User: What surface does this minibinder cover on large ribosomal subunit protein bL25 from Rickettsia peacockii?

Target: MSEILELEAESRTEFGTGAARALRRAGRVPAIIYGAGKTPVSISLEEKEITKYYRKPAFISQLINLTIDKKKYKVLPKAVELHPVTDIVRHVDFVFLEEKTQKMEVPVVYEGKERALGVKRGGYFNIVKRRVTLLCDVNNIPRNVTIDVTNMPMATSLKSSKIELPKGCSFVTKKEFVLATIIGRRGAKTEAEGEQQAAEAGK

Starting binder: MTLEELARRLAEEVVERLERDVRNTELTVYEFDEALYRYGMVALLTFVEWAEERGISEREQEEVLRRVMRSGFFRRLMRRIRRLRRALQ

The two are predicted to dock like this:
Amino acid sequence: MSEILELEAESRTEFGTGAARALRRAGRVPAIIYGAGKTPVSISLEEKEITKYYRKPAFISQLINLTIDKKKYKVLPKAVELHPVTDIVRHVDFVFLEEKTQKMEVPVVYEGKERALGVKRGGYFNIVKRRVTLLCDVNNIPRNVTIDVTNMPMATSLKSSKIELPKGCSFVTKKEFVLATIIGRRGAKTEAEGEQQAAEAGK
Amino acid sequence: MTLEELARRLAEEVVERLERDVRNTELTVYEFDEALYRYGMVALLTFVEWAEERGISEREQEEVLRRVMRSGFFRRLMRRIRRLRRALQ
């Protein structure tokens, strides 16, 4: 949560095939920082390092200190492009951290899926949203939103209005939306049949 | 696919990304220019990587790029870029 990832970056001043070959030989990929009303900054990152961090959980919500020419900038990842075959990072967009509140994507972690009431009765836990867009206090940037779904019954939906968000965060959208469901078309009608069949199989 | 076909596709992708950015984000002219440079650099890295993996010489790479950049296709792309940029002003 409070841990900030440290990354080294180099500013870019040249364009063309020579610059592209130089980046490739150095094992670096282009990136840009923009937003927050600040002048965009074009940089390069070490390919292996950024790919390593991208593969760690919740990278999209990872607060990062980029060091460029001995100056540090607090940023969040905005977009990542991967090589379609190797999944190596090809470029990254970052946004500058705002002063007070930050609009950002935050991953959702659904805890208790396998133990959920509806799943125990033969339902399937169906994830509708793996990420949500939140407006967050910059002093309380969350890595994820953790939701306990252990008590979710068969044939129900988990709606955004029922979610307790981390302190300092709110949903950007005003509309209620579905985060997850437990799908069991046979749940209510076959629940009694399922219980009876399970008792017989237990013999 | 030939190296020339790749170059054209990559150039088209740059413009398509800029068009999406302009539609989805309020950009200053300065932000547009930085995005153009970044997308162009990624395209060039991809072009060089693809060519080197196939043993295509730097000389042939440069000749292909010159041919594409002198083409009517590229002139149309540049007009699209300039039009997008003007719309931000």

Expert: It covers a target helix bearing R21, R24 and R25, the preceding loop around F15, and strands carrying P30, I32, E81, H91 and D93. The binder lays its second helix across this surface, with its third beside the target helix. Everything said here about structures and binding is computed, not measured. Each variant is made from, and compared with, the best design so far, the incumbent.

User: What does E34A do?

Expert: Binder E34, in helix 2, lies against target I32 and P40 and hydrogen-bonds to S42. With alanine, the design is predicted to bind far better and becomes the incumbent. A34 touches target Y34, while binder Y37 gains a hydrogen bond to target R12 and contact with I32 and H91. Removing the long, charged side chain probably lets the helix settle differently against the strands.

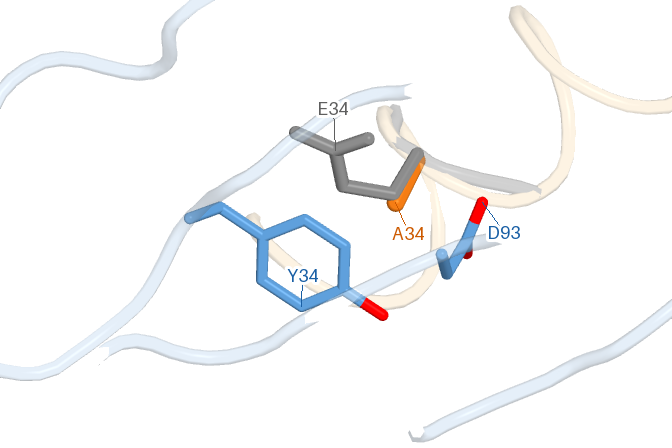
E34A near target Y34 and D93, with the old binder overlaid on the new pose, the old side chain gray, the new one orange and target residues blue. In every panel, a dashed line is a polar contact in that particular model; the text follows the consensus of the predictions, so the two can differ.

User: And E52W?

Expert: Binder E52, in helix 2, forms salt bridges with target R24 and R25. Predicted binding is about the same, so E52 stays. Tryptophan rests against R24, and that packing may offset the lost charge pairs, including one from binder E49.

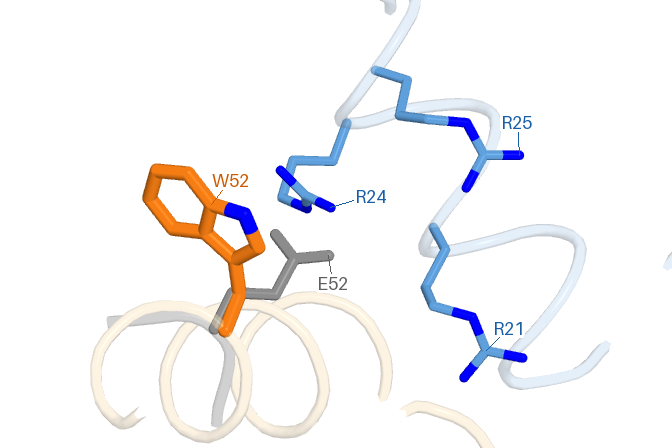
E52W with target R21, R24 and R25.

User: What about E58N?

Expert: From helix 3, binder E58 touches target R21 and pairs with the charges of R21 and R25. The mutation leaves predicted binding essentially unchanged and is not kept. Asparagine still touches R21 and hydrogen-bonds to it, which suggests a neutral polar group can serve here.

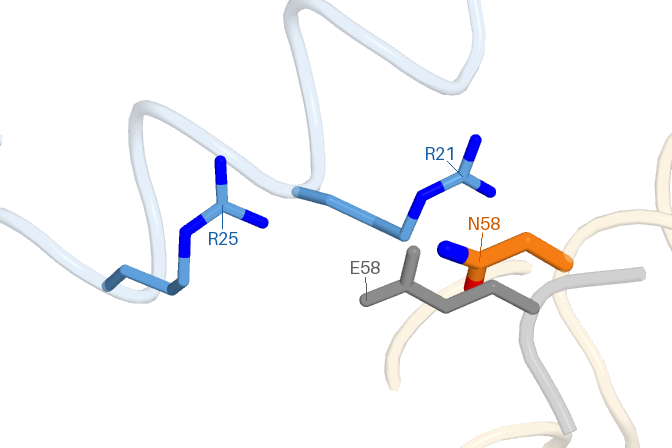
E58N with target R21 and R25.

User: How do R38Y and L65H fare together?

Expert: Binder R38, in helix 2, contacts target A79 and H91 and forms salt bridges with E81 and D93; binder L65, in helix 3, only grazes target T17. Predicted binding is probably reduced, and the incumbent stays. Y38 hydrogen-bonds to target H91, D93 and the V92 backbone, and H65 meets T17, but binder Y37 loses target R12 and I32. The missing salt bridges may outweigh the new bonds, though neither mutation is tested alone.

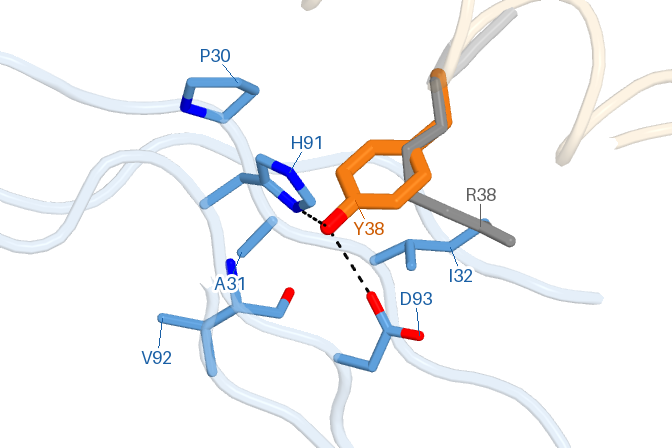
R38Y with target P30, A31, I32, H91, V92 and D93, the old binder overlaid on the new pose.

User: What happens with Q89E?

Expert: Q89, at the binder's C-terminus, has no lasting contact with the target. The variant is predicted to bind about as well and is set aside. Glutamate finds no steady partner either, presumably lying too far away for its charge to matter.

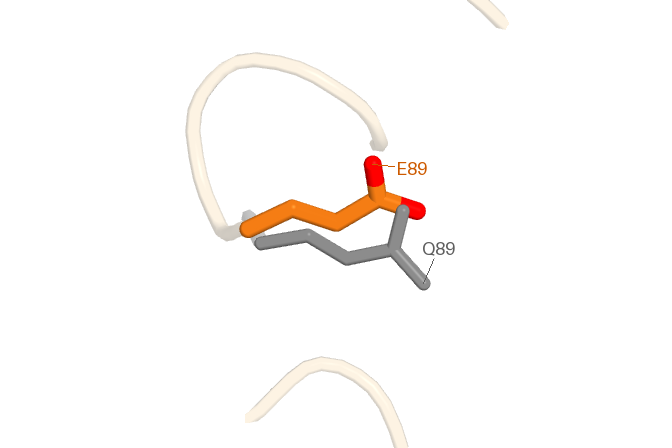
Q89E, with no target residue near enough to draw.

User: And V48W?

Expert: Binder V48, in helix 2, nestles against target T17, R21 and R24. This variant is predicted to bind far worse, so valine remains. Tryptophan keeps those neighbours and adds A20, but binder Y37, L44 and L45 lose target F15, G16 and A20, respectively. The large ring may wedge the helices apart at the expense of nearby packing.

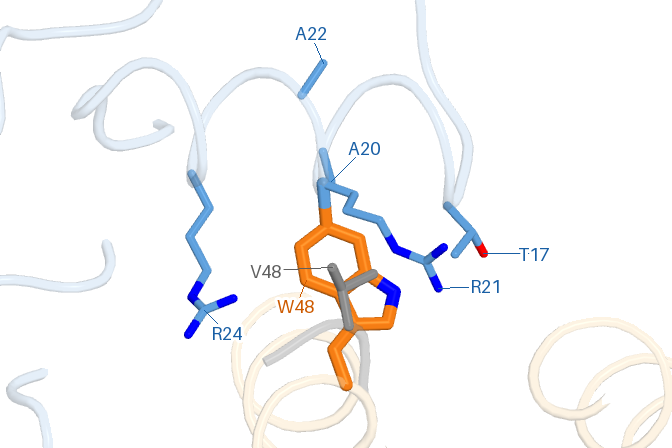
V48W with target T17, A20, R21, A22 and R24.

User: What does L44M do?

Expert: Binder L44, in helix 2, covers F15 and G16 of the target loop. There is no real change in predicted binding, and leucine stays. Methionine retains only G16, while binder M41 picks up target A20. One hydrophobic side chain seems able to replace another here.

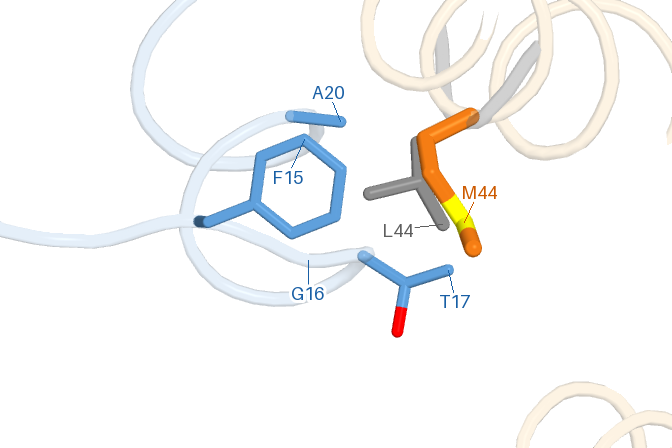
L44M with target F15, G16, T17 and A20.

User: How about E58D?

Expert: This shortens the binder glutamate that pairs with target R21 and R25. Predicted binding holds level, so the incumbent stands. Aspartate preserves both salt bridges, probably because the flexible arginines accommodate its shorter reach.

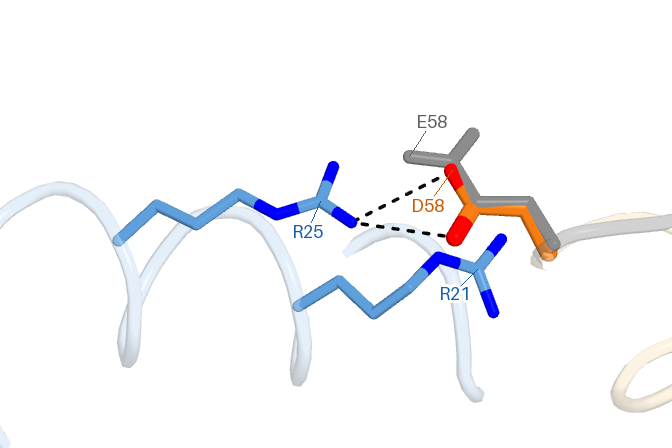
E58D with target R21 and R25.

User: What comes of M41F with Q61W?

Expert: Binder M41, midway along helix 2, sits among target F15, P30 and H91; binder Q61, in helix 3, hydrogen-bonds to target R21. Predicted binding is greatly reduced, and both mutations are dropped. The binder cannot be placed reliably, so no new contacts explain the result. Either rigid aromatic might crowd a space that suits a flexible chain.

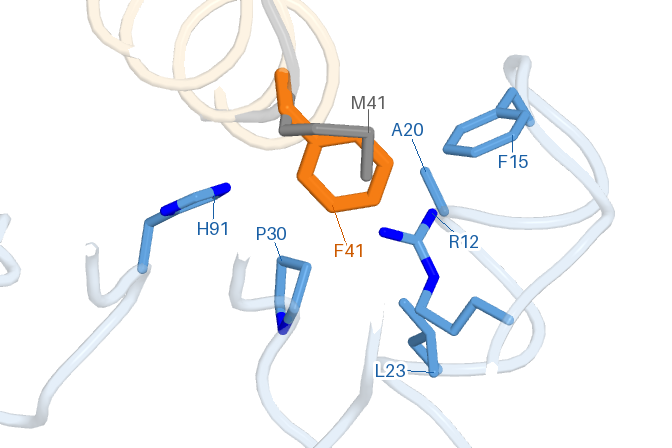
M41F with target R12, F15, A20, L23, P30 and H91.

User: And E58D together with E62D?

Expert: Both binder glutamates, in helix 3, form salt bridges with target R21, and E58 also reaches R25. The pair is predicted to bind better and joins E34A in the incumbent. The aspartates keep those bridges, and D62 adds a hydrogen bond to target T17. Since E58D alone made no difference, E62D is the likely contributor, perhaps with help from D58. Its shorter chain may position the carboxylate to serve both T17 and R21.

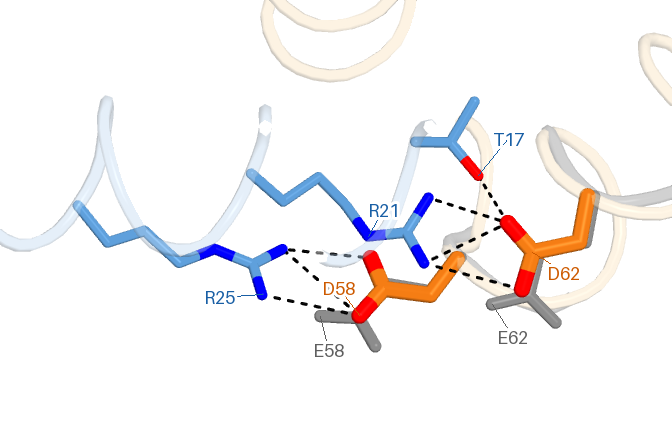
E58D and E62D with target T17, R21 and R25.

User: What about V48H?

Expert: In this incumbent, binder V48 leans on target R21. Predicted binding is about unchanged, and valine is retained. Histidine touches target A20 and R21 and hydrogen-bonds to the T17 backbone, although some binder contacts with F15 and G16 disappear, as with tryptophan. Its smaller ring and added bond may explain why it is tolerated.

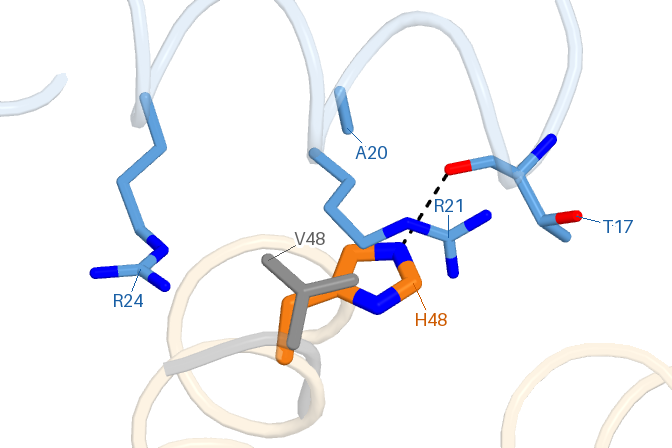
V48H with target T17, A20, R21 and R24.

User: How does L27Y with T46D compare?

Expert: L27, in a binder loop, makes no consistent target contact; T46, in helix 2, hydrogen-bonds to target R90. The variant is predicted to bind much like the incumbent, and neither mutation is kept. Y27 remains unengaged, while D46 forms a salt bridge with R90. Exchanging one polar link for another may gain little, given the cost of drawing a charge out of water.

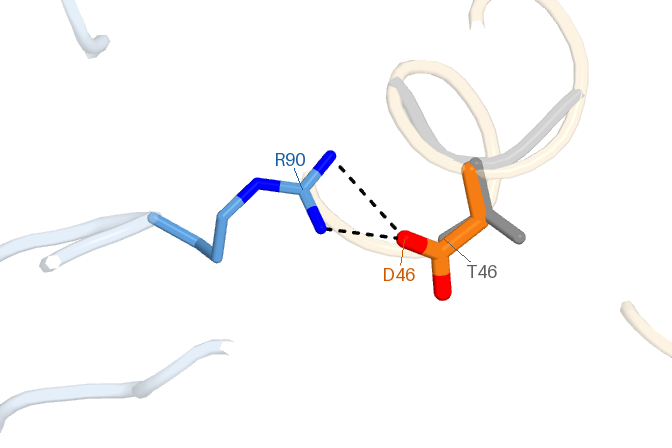
T46D with target R90.

User: What does R38N do?

Expert: Binder R38 still spans target A79, E81, H91 and D93, pairing with both acids. Asparagine is predicted to bind worse, so arginine stays. N38 hydrogen-bonds to target R12 and H91 and touches I32, while binder Y37 loses R12 and I32. As with tyrosine, both salt bridges vanish, and this single mutation strengthens the inference that the acidic patch favors a long, positive side chain.

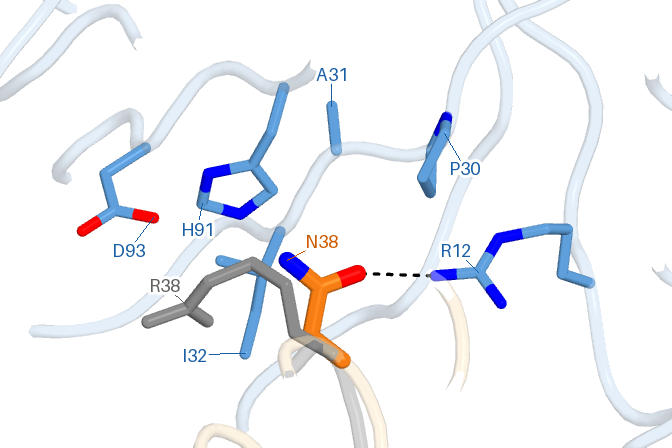
R38N with target R12, P30, A31, I32, H91 and D93, the old binder overlaid on the new pose.

User: And E49H plus L65T?

Expert: Binder E49, in helix 2, touches target R24 and hydrogen-bonds to H83; binder L65 now rests on target T17. Predicted binding hardly moves, and the incumbent stands. H49 hydrogen-bonds to R24 and T65 to T17, but binder D62 loses its own bond to T17. The gains and losses plausibly cancel.

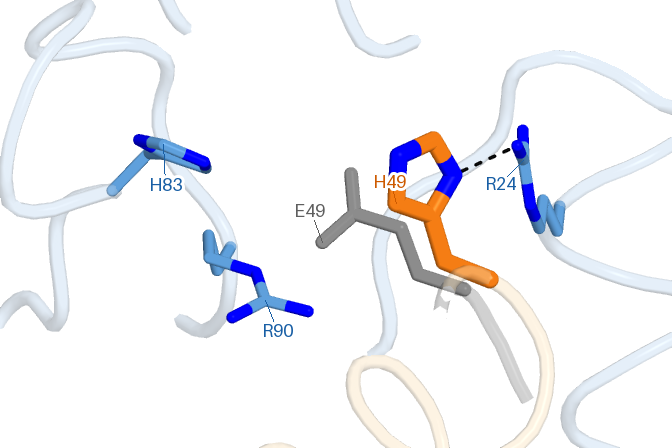
E49H with target R24, H83 and R90.

User: What happens with L65A?

Expert: This trims the binder leucine lying against target T17. Predicted binding is slightly improved, and the mutation enters the incumbent. Alanine only brushes T17, and no new contact accounts for the gain. Relief of mild crowding is one possibility.

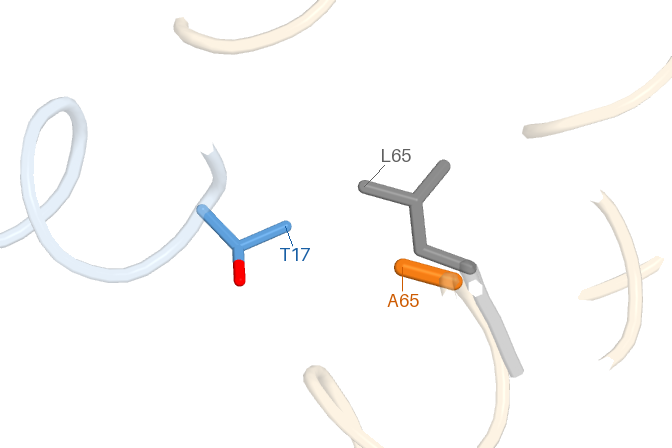
L65A with target T17.

User: How about Y37V?

Expert: Binder Y37, in helix 2, hydrogen-bonds to target R12 and lies against F15, I32 and H91. The variant is predicted to bind about equally well, and tyrosine stays. Valine scarcely reaches I32 and H91, and binder M41 and L44 lose target F15. Binder E31 gains a salt bridge with target K78, but the contacts do not clearly explain why so much packing is dispensable.

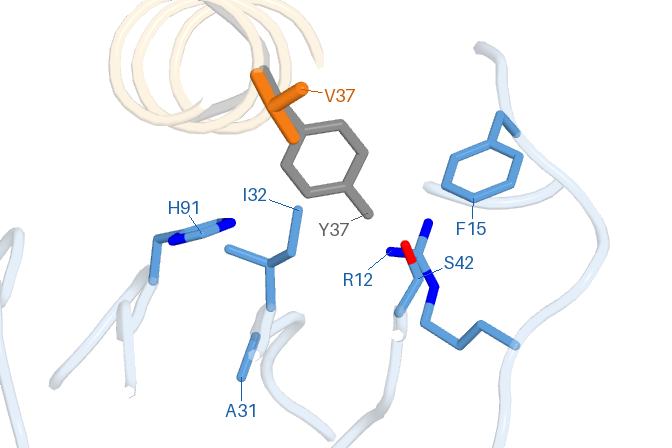
Y37V with target R12, F15, A31, I32, S42 and H91.

User: What do Y39R and D58Y do together?

Expert: Binder Y39, in helix 2, just skims target E81, while binder D58 pairs with target R21 and R25. Predicted binding is reduced, so neither is adopted. R39 remains marginal to E81. Y58 touches both arginines and hydrogen-bonds to R25 without the salt bridges, and binder R38 loses packing against target A79 and E81. Neutral asparagine was tolerated at 58, so lost charge alone is an unlikely explanation; tyrosine's bulk or the new positive charge beside R38 could be responsible.

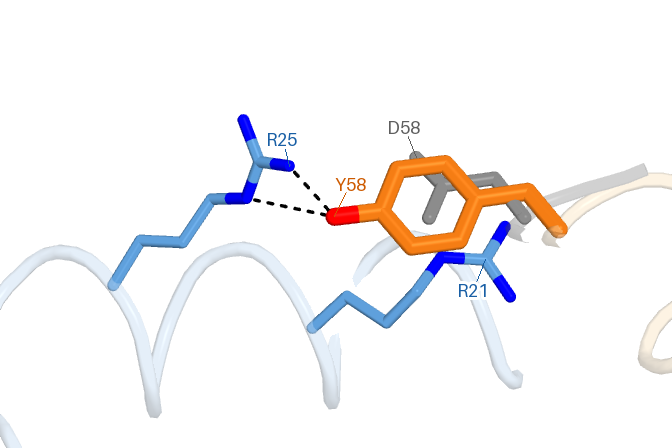
D58Y with target R21 and R25.

User: Which design comes out best overall?

Expert: The one carrying E34A, E58D, E62D and L65A. It is predicted to bind far better than the start, with a confidently modelled interface.

Its sequence: MTLEELARRLAEEVVERLERDVRNTELTVYEFDAALYRYGMVALLTFVEWAEERGISDREQDEVARRVMRSGFFRRLMRRIRRLRRALQ

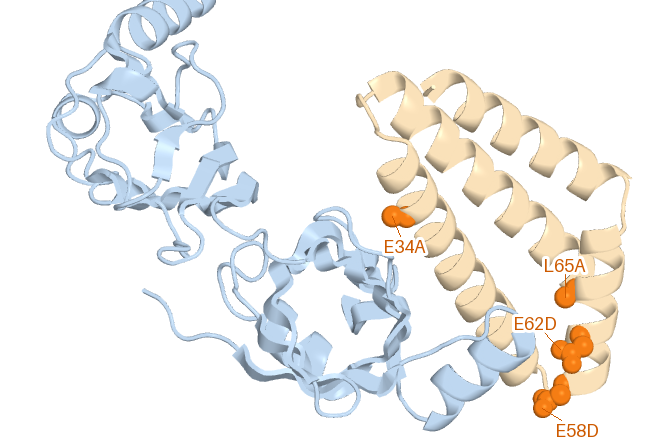
The whole final complex, with the target pale blue, the binder pale orange and side chains that differ from the start as orange spheres.

User: What does this target want from a binder?

Expert: The predictions favor a hydrophobic stripe on helix 2, with binder M41, L44, L45 and V48 covering target F15, P30 and the target helix, flanked by complementary charges. On one side, binder R38 pairs with target E81 and D93. On the other, binder E52, D58, Q61 and D62 meet the target's arginines, with short acids at 58 and 62 the preferred combination. Alanine is strongly favored over glutamate at binder position 34, and slightly over leucine at 65.

Binder positions 37, 44, 46, 49 and 52 tolerate the replacements tried. The predictions argue against giving up R38 or placing tryptophan at 48, and against the pairs M41F with Q61W and Y39R with D58Y. An added contact is best judged alongside what its neighbours lose.